A nanobody against a UPF0102 protein

The surface covered by this nanobody centred on a helix bordered by strands and loops. It belonged to the target, the UPF0102 protein SAMN04488120_10392 from Gammaproteobacteria. Every structure and binding effect described here was computed, not measured.

Target sequence: MIRGAQAEDAALALLQRRGLELVARNFRCRGGELDLVMLDDDVLVIVEVRARTHPGFAGAAESVDARKRARLVAATQMFLLAYPHHAQRAVRFDLVAYDGNRAEWIQAAFDG

Starting nanobody: EVQLVESGGGLVRAGGSLRLSCAASLRTFSSSNYVMGWFRQDPGKEREFVAAIAMGGDITSYPDSVKGRFTISKDNARNAVYLQMNNLKPEDTAVYYCAVSRFNFRARILTMYWGQGTQVTVSS

The predicted pose of the binder on its target:
């Protein structure tokens, strides 16, 4: 059984085992936040982590809507403005979704 | 092409206030997928992030050095942003640049556009 904070810890471990490097956790600005910011080689990866206790209900992988997307894109821009060392990297948005204890890592979960 | 027009800089005594304005010419932009903001730069130093506001929604960001003293606001109809700078200190002296950032989903990169800058000088 995985809760939100435990899901984030598990997602970080999963991605690190796949070779990604942690840049930041829980970046916050007013009105927005980023769960995990990772590096996959030279690509900056913004990772949204979703956790549910109910397997099968409207799978977590399909819950990113247009409003959530816009907030993630804006928060990412705020991150890059605050951390200019990363500002020239290509950016990818990934989702790690937990239905119970099973993880699904969806790379490039949305493209504009 | 993006063109940025800044105004409002000047000389002010420590403890005083200034309001900077920036209007962007965003010829074909109909979406609010961009962020406007302000940076500042002392001679010989790198540009420092000062404030940013998403033109869509309600997201803003400030570094700790200006939190509580500076407020960014926007006018979407005019593609403009304003920086209210209160309780100014001599260390706020810098050239202030308006900026627009836009995330290009196809290229997956951030593109930055810069104004020419406006001088703010805070005397002791």
């Amino acid at each position: 059984m995985i809760r939100g904070a435990q899901a984030e810890d598990a997602a970080l471990a999963l991605l690190q085992r796949r070779g990604l490097e942690l840049v930041a956790r829980n970046f916050r600005c007013r009105g927005g936040e980023l769960d995990l910011v990772m590096l996959d080689d030279d690509v900056l990866v913004i990772v949204e982590v979703r956790a549910r206790t109910h397997p099968g209900f409207a799978g977590a992988a399909e819950s990113v809507d247009a409003r959530k997307r816009a907030r993630l894109v804006a928060a990412t821009q705020m991150f890059l403005l605050a951390y200019p060392h990363h500002a020239q990297r290509a950016v990818r948005f990934d989702l790690v979704a937990y239905d119970g204890n099973r993880a699904e890592w969806i790379q490039a979960a949305f493209d504009g | 092409e993006v063109q940025l027009v800044e105004s409002g800089g000047g000389l002010v005594r420590a403890g005083g206030s200034l309001r900077l304005s920036c209007a962007a010419s965003l010829r074909t932009f109909s979406s609010s997928n961009y962020v406007m903001g302000w940076f500042r730069q002392d001679p010989g130093k790198e540009r420092e992030f000062v404030a940013a506001i998403a033109m869509g929604g309600d997201i803003t960001s400030y570094p700790d050095s200006v939190k509580g003293r500076f407020t960014i606001s926007k006018d979407n109809a005019r593609n403009a942003v304003y920086l209210q700078m209160n309780n100014l200190k001599p260390e706020d002296t810098a050239v202030y640049y308006c900026a627009v950032s836009r995330f290009n989903f196809r290229a997956r990169i951030l593109t930055m556009y810069w104004g020419q800058g406006t001088q703010v000088t805070v005397s002791s």

Residues were numbered sequentially along each chain, without an antibody numbering scheme. Each step modified the best design so far, the incumbent, and was judged against it. Substitutions always refer to the nanobody.

1. V35E, F103I and F105D were made together. In CDR1, Val35 had packed against target Gln77 and Met78. In CDR3, Phe103 had touched target Val73, Gln77, Val91 and Phe93, and Phe105 had touched target Val73 and Gly112. The variant was far less likely to bind, by the model, and could not be placed reliably. Acids near nonpolar surface or the lost rings may have been responsible.

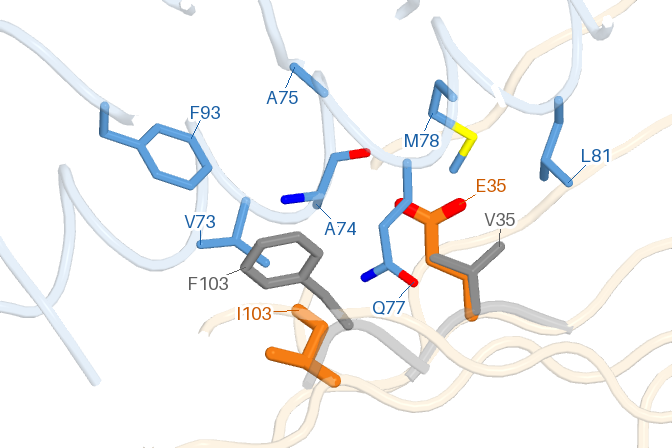
V35E and F103I are overlaid on the earlier pose near target Val73, Gln77 and Met78, with old side chains gray, new ones orange and target residues blue. Throughout, dashed lines are the polar contacts of just the one model drawn; the text counts only contacts that most of the models share.

2. F105S alone removed the ring that had rested on target Val73 and Gly112. The modelled interaction got stronger, and this design became the incumbent. Ser105 only grazed target Asp111 and Gly112, so the ring seemed dispensable, although the contacts did not explain the gain.

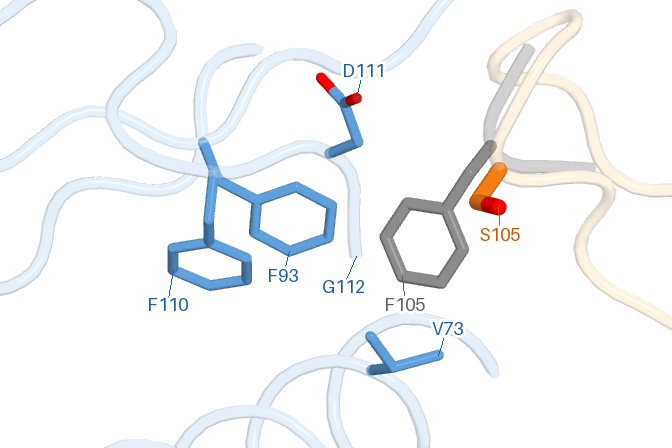
F105S is shown with target Val73, Asp111 and Gly112.

3. L110D replaced a CDR3 leucine that had lain against Gln77 and Leu80 of the target helix. It was expected to reduce affinity sharply, and no dependable pose emerged. Burying a carboxylate without a compensating charge is costly, which was the probable difficulty.

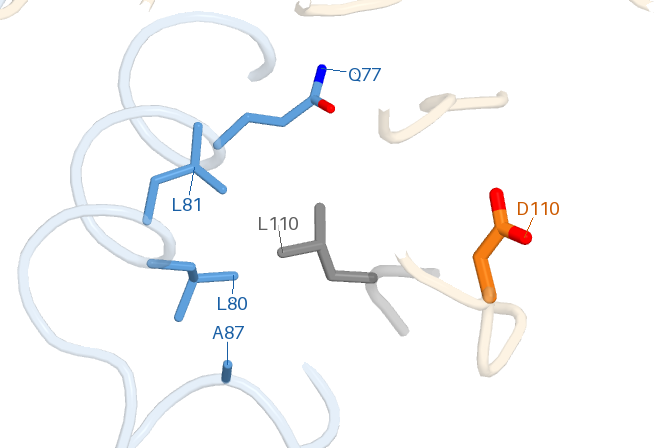
L110D is overlaid on the earlier pose beside target Gln77 and Leu80.

4. L110I exchanged the same leucine, on target Gln77 and Leu80, for its isomer. The modelled interaction weakened. Ile110 kept both partners and binder Ser101 gained a backbone hydrogen bond to target Gln77, but binder Phe103 lost its packing there. Branching closer to the backbone may have disturbed the loop's fit.

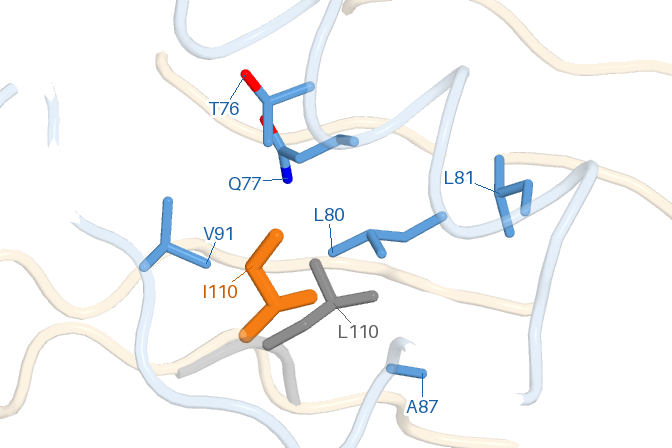
L110I is shown with target Gln77, Leu80 and Val91.

5. A52L and I53F in CDR2 were combined with R102L in CDR3. Ala52 had packed against target Met78, while Ile53 and Arg102 had only brushed target Met78 and Gln77, respectively. Predicted affinity fell steeply, with no convincing complex. Added bulk near the helix was one plausible cause among the three changes.

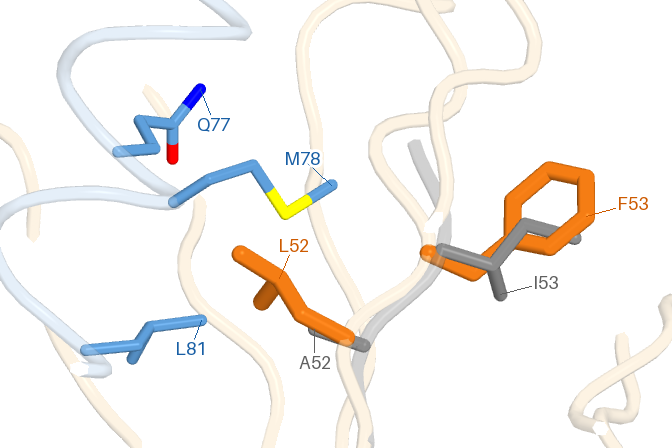
A52L and I53F are overlaid on the earlier pose near target Gln77, Met78 and Leu81.

6. T60E, I109T and L110G came next. Thr60 had shared a backbone hydrogen bond with target Arg30, Ile109 had skimmed target Arg89 and Ala90, and Leu110 had covered target Gln77 and Leu80. By the model, binding became much less likely, and the pose was uncertain. Glycine may have left a cavity and loosened CDR3, though its effect was not isolated.

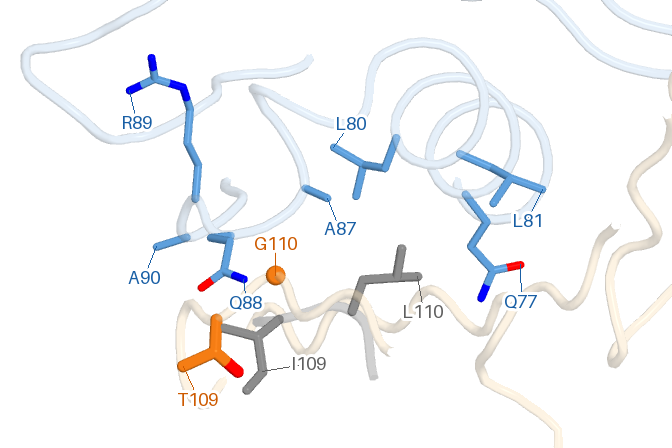
L110G and I109T are shown with target Gln77, Leu80, Arg89 and Ala90.

7. V35F put an aromatic ring where valine had met target Gln77 and Met78. The modelled interaction became far weaker. No trustworthy pose was found, and the space against the helix was probably too small for phenylalanine.

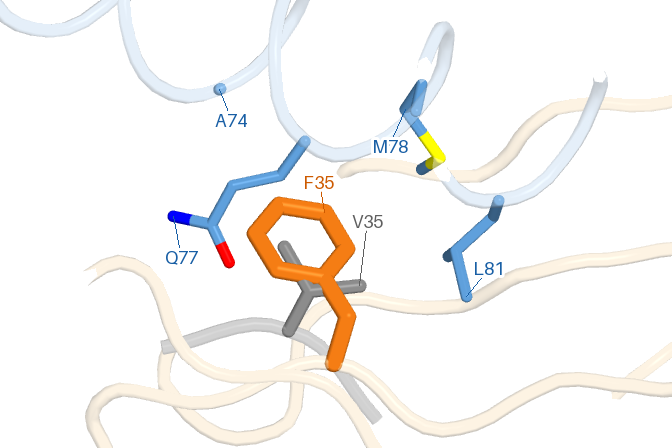
V35F is shown with target Ala74, Gln77, Met78 and Leu81.

8. R102G removed a side chain at a position with only glancing contact to target Gln77. A large reduction in affinity was predicted. Gly102 remained marginal, but binder Ser101 lost its hydrogen bond to target Gln77, while binder Phe103 gained one through its backbone. Glycine's flexibility may have unsettled the loop that positioned these neighbours.

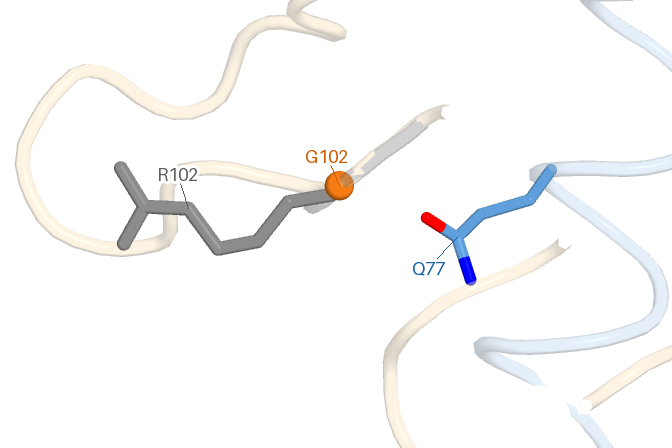
R102G is shown beside target Gln77.

9. S101A deleted the CDR3 hydroxyl that had hydrogen-bonded to target Gln77. The model rated this variant far less likely to bind and gave no reliable placement. The hydrogen bond appeared to matter in this version of the loop.

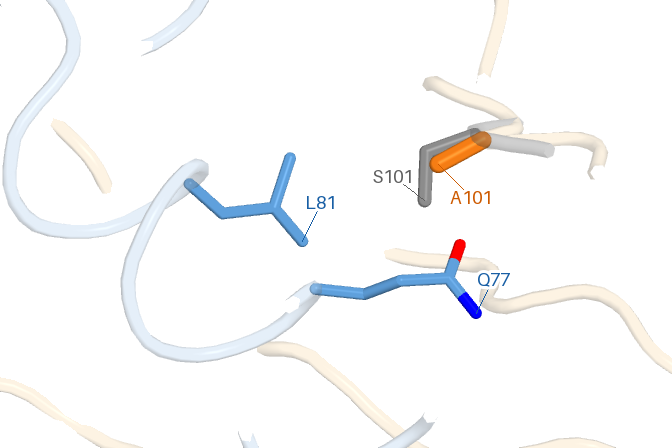
S101A is overlaid on the earlier pose near target Gln77 and Leu81.

10. N33R, A52V and S61A were introduced together. The backbone of Asn33 had bonded to target Gln77, and Ala52 and Ser61 had both touched target Met78. Expected affinity dropped greatly, leaving no well-defined complex. Valine may have crowded the target methionine, but either other substitution could have contributed.

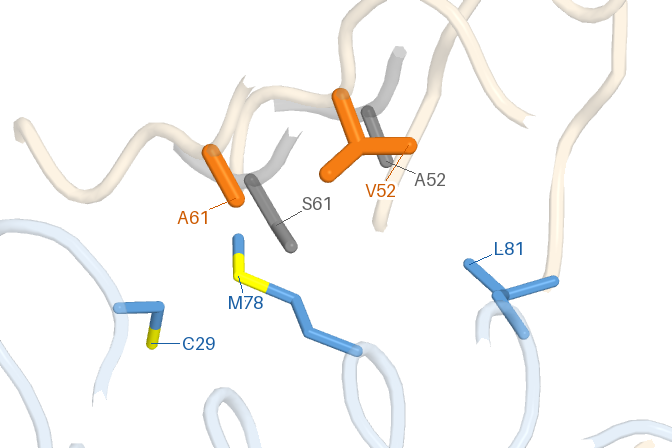
A52V and S61A are shown with target Cys29, Met78 and Leu81.

11. A52W placed the largest side chain where a methyl group had met target Met78. The modelled interaction was much weaker, and the nanobody had no credible pose. Together with the leucine and valine variants, this suggested little spare room at binder position 52.

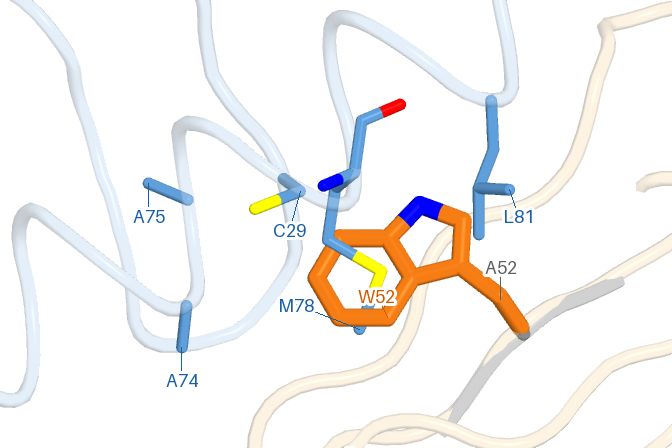
A52W is overlaid on the earlier pose near target Ala74, Met78 and Leu81.

12. A99V, R108M and I109R all lay in CDR3. Ala99 had made no consistent contact, Arg108 had paired backbone to backbone with target Val91, and Ile109 had lightly touched target Arg89 and Ala90. The set was expected to enhance affinity and joined F105S in the incumbent. Met108 kept the backbone bond and packed against target Val91 and Phe93. Arg109 lay along target Arg89 and Ala90 and hydrogen-bonded to the backbone of target Gln88. Val99 still lacked a steady partner, while binder Phe103 reached target Gly112. Fuller coverage of the target strand and its preceding loop probably helped, though no single substitution could be credited.

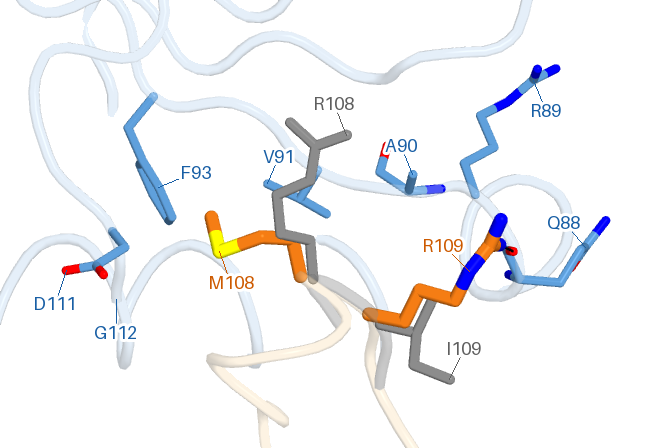
R108M and I109R are shown with target Gln88, Arg89, Ala90, Val91 and Phe93.

13. S61P, R109F and L110F altered residues that had contacted, respectively, target Met78, the target loop from Gln88 to Ala90, and target Gln77 and Leu80. Binding was far less likely, by the model. Phe110 spread onto target Val73, Thr76 and Val91, but Phe109 lost the hydrogen bond and Pro61 made no steady contact. Binder Ile59 also shed packing, and binder Thr60 lost its bond to target Arg30. Proline may have distorted CDR2, compounding the loss of arginine.

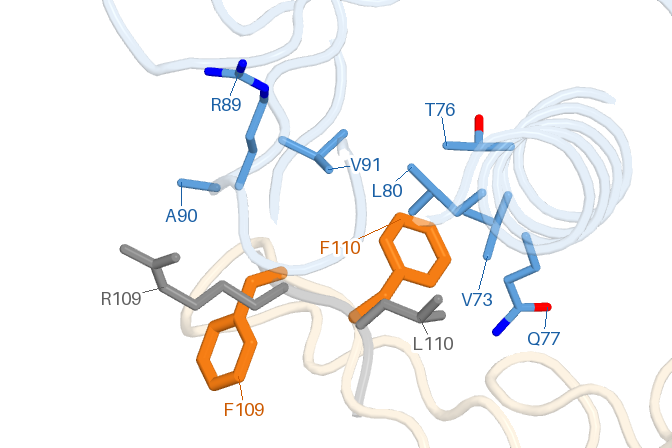
L110F and R109F are shown with target Val73, Leu80, Arg89 and Val91.

14. I59M changed a CDR2 residue that had touched target Gly31, Arg71 and Met78. The modelled interaction strengthened, and the substitution was carried forward. Met59 retained those partners and added target Cys29, Gly32, Ala74 and Ala75. Elsewhere, binder Val35 reached target Leu81, and the backbone of binder Arg102 bonded to target Gln77. The longer, unbranched side chain probably fitted better between the helix and the neighbouring turn.

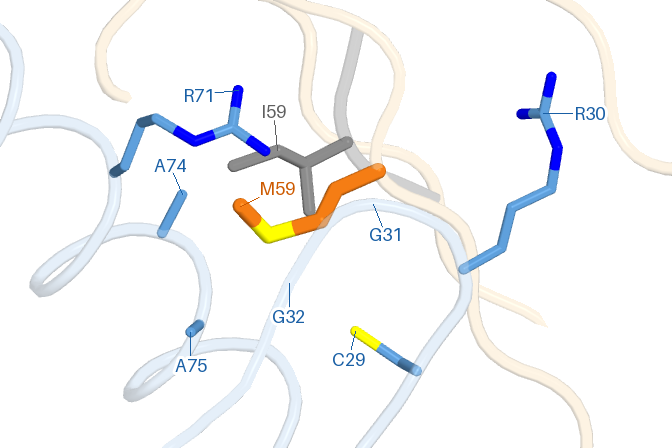
I59M is shown with target Cys29, Gly31, Gly32, Arg71, Ala74 and Ala75.

15. V35I, T60N and L110N were tried together. Val35 had touched target Gln77, Met78 and Leu81, Thr60 had bonded to the backbone of target Arg30, and Leu110 had rested on target Gln77 and Leu80. Predicted affinity was essentially unchanged, so the incumbent stayed. Ile35 traded target Leu81 for Ala74, and Asn60 kept the backbone bond while adding packing. Asn110 hydrogen-bonded to target Gln77 and still touched target Leu80, suggesting that a neutral amide could be accommodated, at least in this combination.

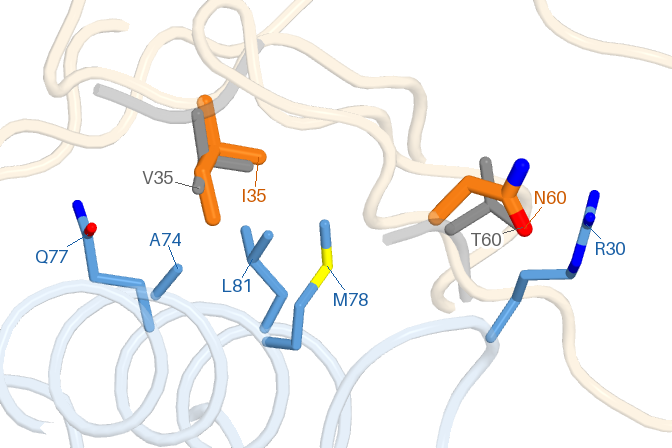
V35I and T60N are shown with target Arg30, Ala74, Gln77 and Met78.

16. A54S, S101A and S105P followed. Ala54 and Ser105 had only skimmed target Met78 and Asp111, respectively, whereas Ser101 had hydrogen-bonded to target Gln77. The variant was about as likely to bind, by the model, and was not adopted. All three new residues made only light contact. A backbone bond to target Gln77 shifted from binder Arg102 to Phe103, and binder Ala52 reached target Leu81. The contrast with step 9 suggested that the need for the Ser101 hydroxyl depended on the surrounding sequence.

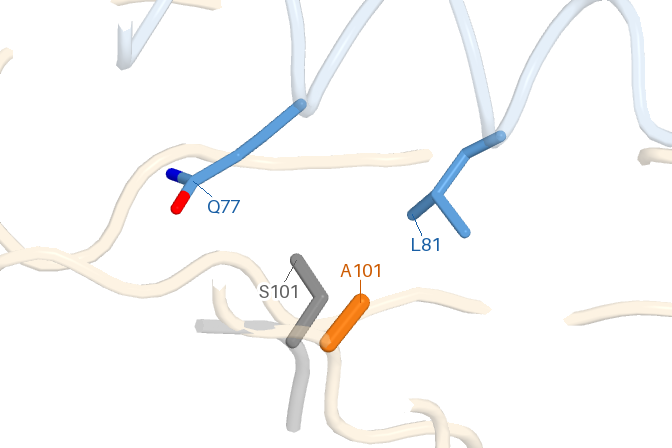
S101A is shown with target Gln77 and Leu81.

17. F103V, S105E and L110F were combined in CDR3. Phe103 had covered target Val73, Val91 and Phe93, Ser105 had grazed target Asp111, and Leu110 had met target Gln77 and Leu80. The modelled interaction got weaker. Glu105 formed a salt bridge with target Arg69 and Phe110 again spread widely, but Val103 reached only target Val73. Lost aromatic packing may have outweighed the additions, or Phe110 may itself have fitted poorly.

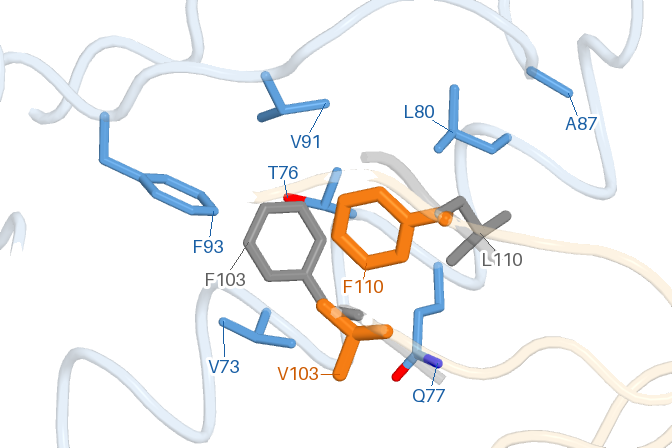
L110F and F103V are shown with target Val73, Leu80, Val91 and Phe93.

The best design was the incumbent from step 14, carrying I59M, A99V, F105S, R108M and I109R. By the model, it was far more likely to bind than the starting nanobody.

Final nanobody: EVQLVESGGGLVRAGGSLRLSCAASLRTFSSSNYVMGWFRQDPGKEREFVAAIAMGGDMTSYPDSVKGRFTISKDNARNAVYLQMNNLKPEDTAVYYCVVSRFNSRAMRLTMYWGQGTQVTVSS

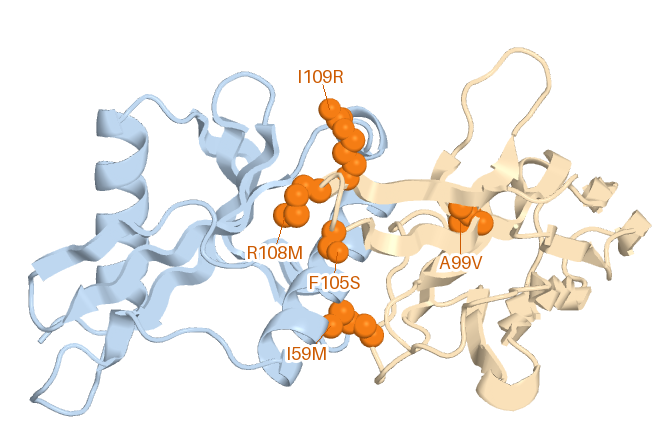
The whole final complex is shown with the target pale blue, the binder pale orange and the side chains that differ from the start as orange spheres.

Along the target helix, the predictions favored closely fitting nonpolar side chains on the binder: alanine at 52, valine or possibly isoleucine at 35, a flexible methionine at 59, and leucine at 110, where asparagine was tolerated in one combination. Binder Phe39, Phe49 and Met112 covered target Leu81 but were never varied. Target Gln77 was the polar centre, hydrogen-bonding with binder Ser101 and the backbones of binder Asn33 and Arg102.

Beside the helix, the favored design set Phe103 and Met108 against target Val91 and Phe93, laid Arg109 along the adjoining target loop, and had a small serine at 105. Backbone bonds from binder positions 60 and 108 held target Arg30 and Val91. The predictions argued against bulk at binder position 52, a ring at 35, aspartate or isoleucine at 110 and glycine at 102, and they suggested caution in removing the Ser101 hydroxyl or the Phe103 ring.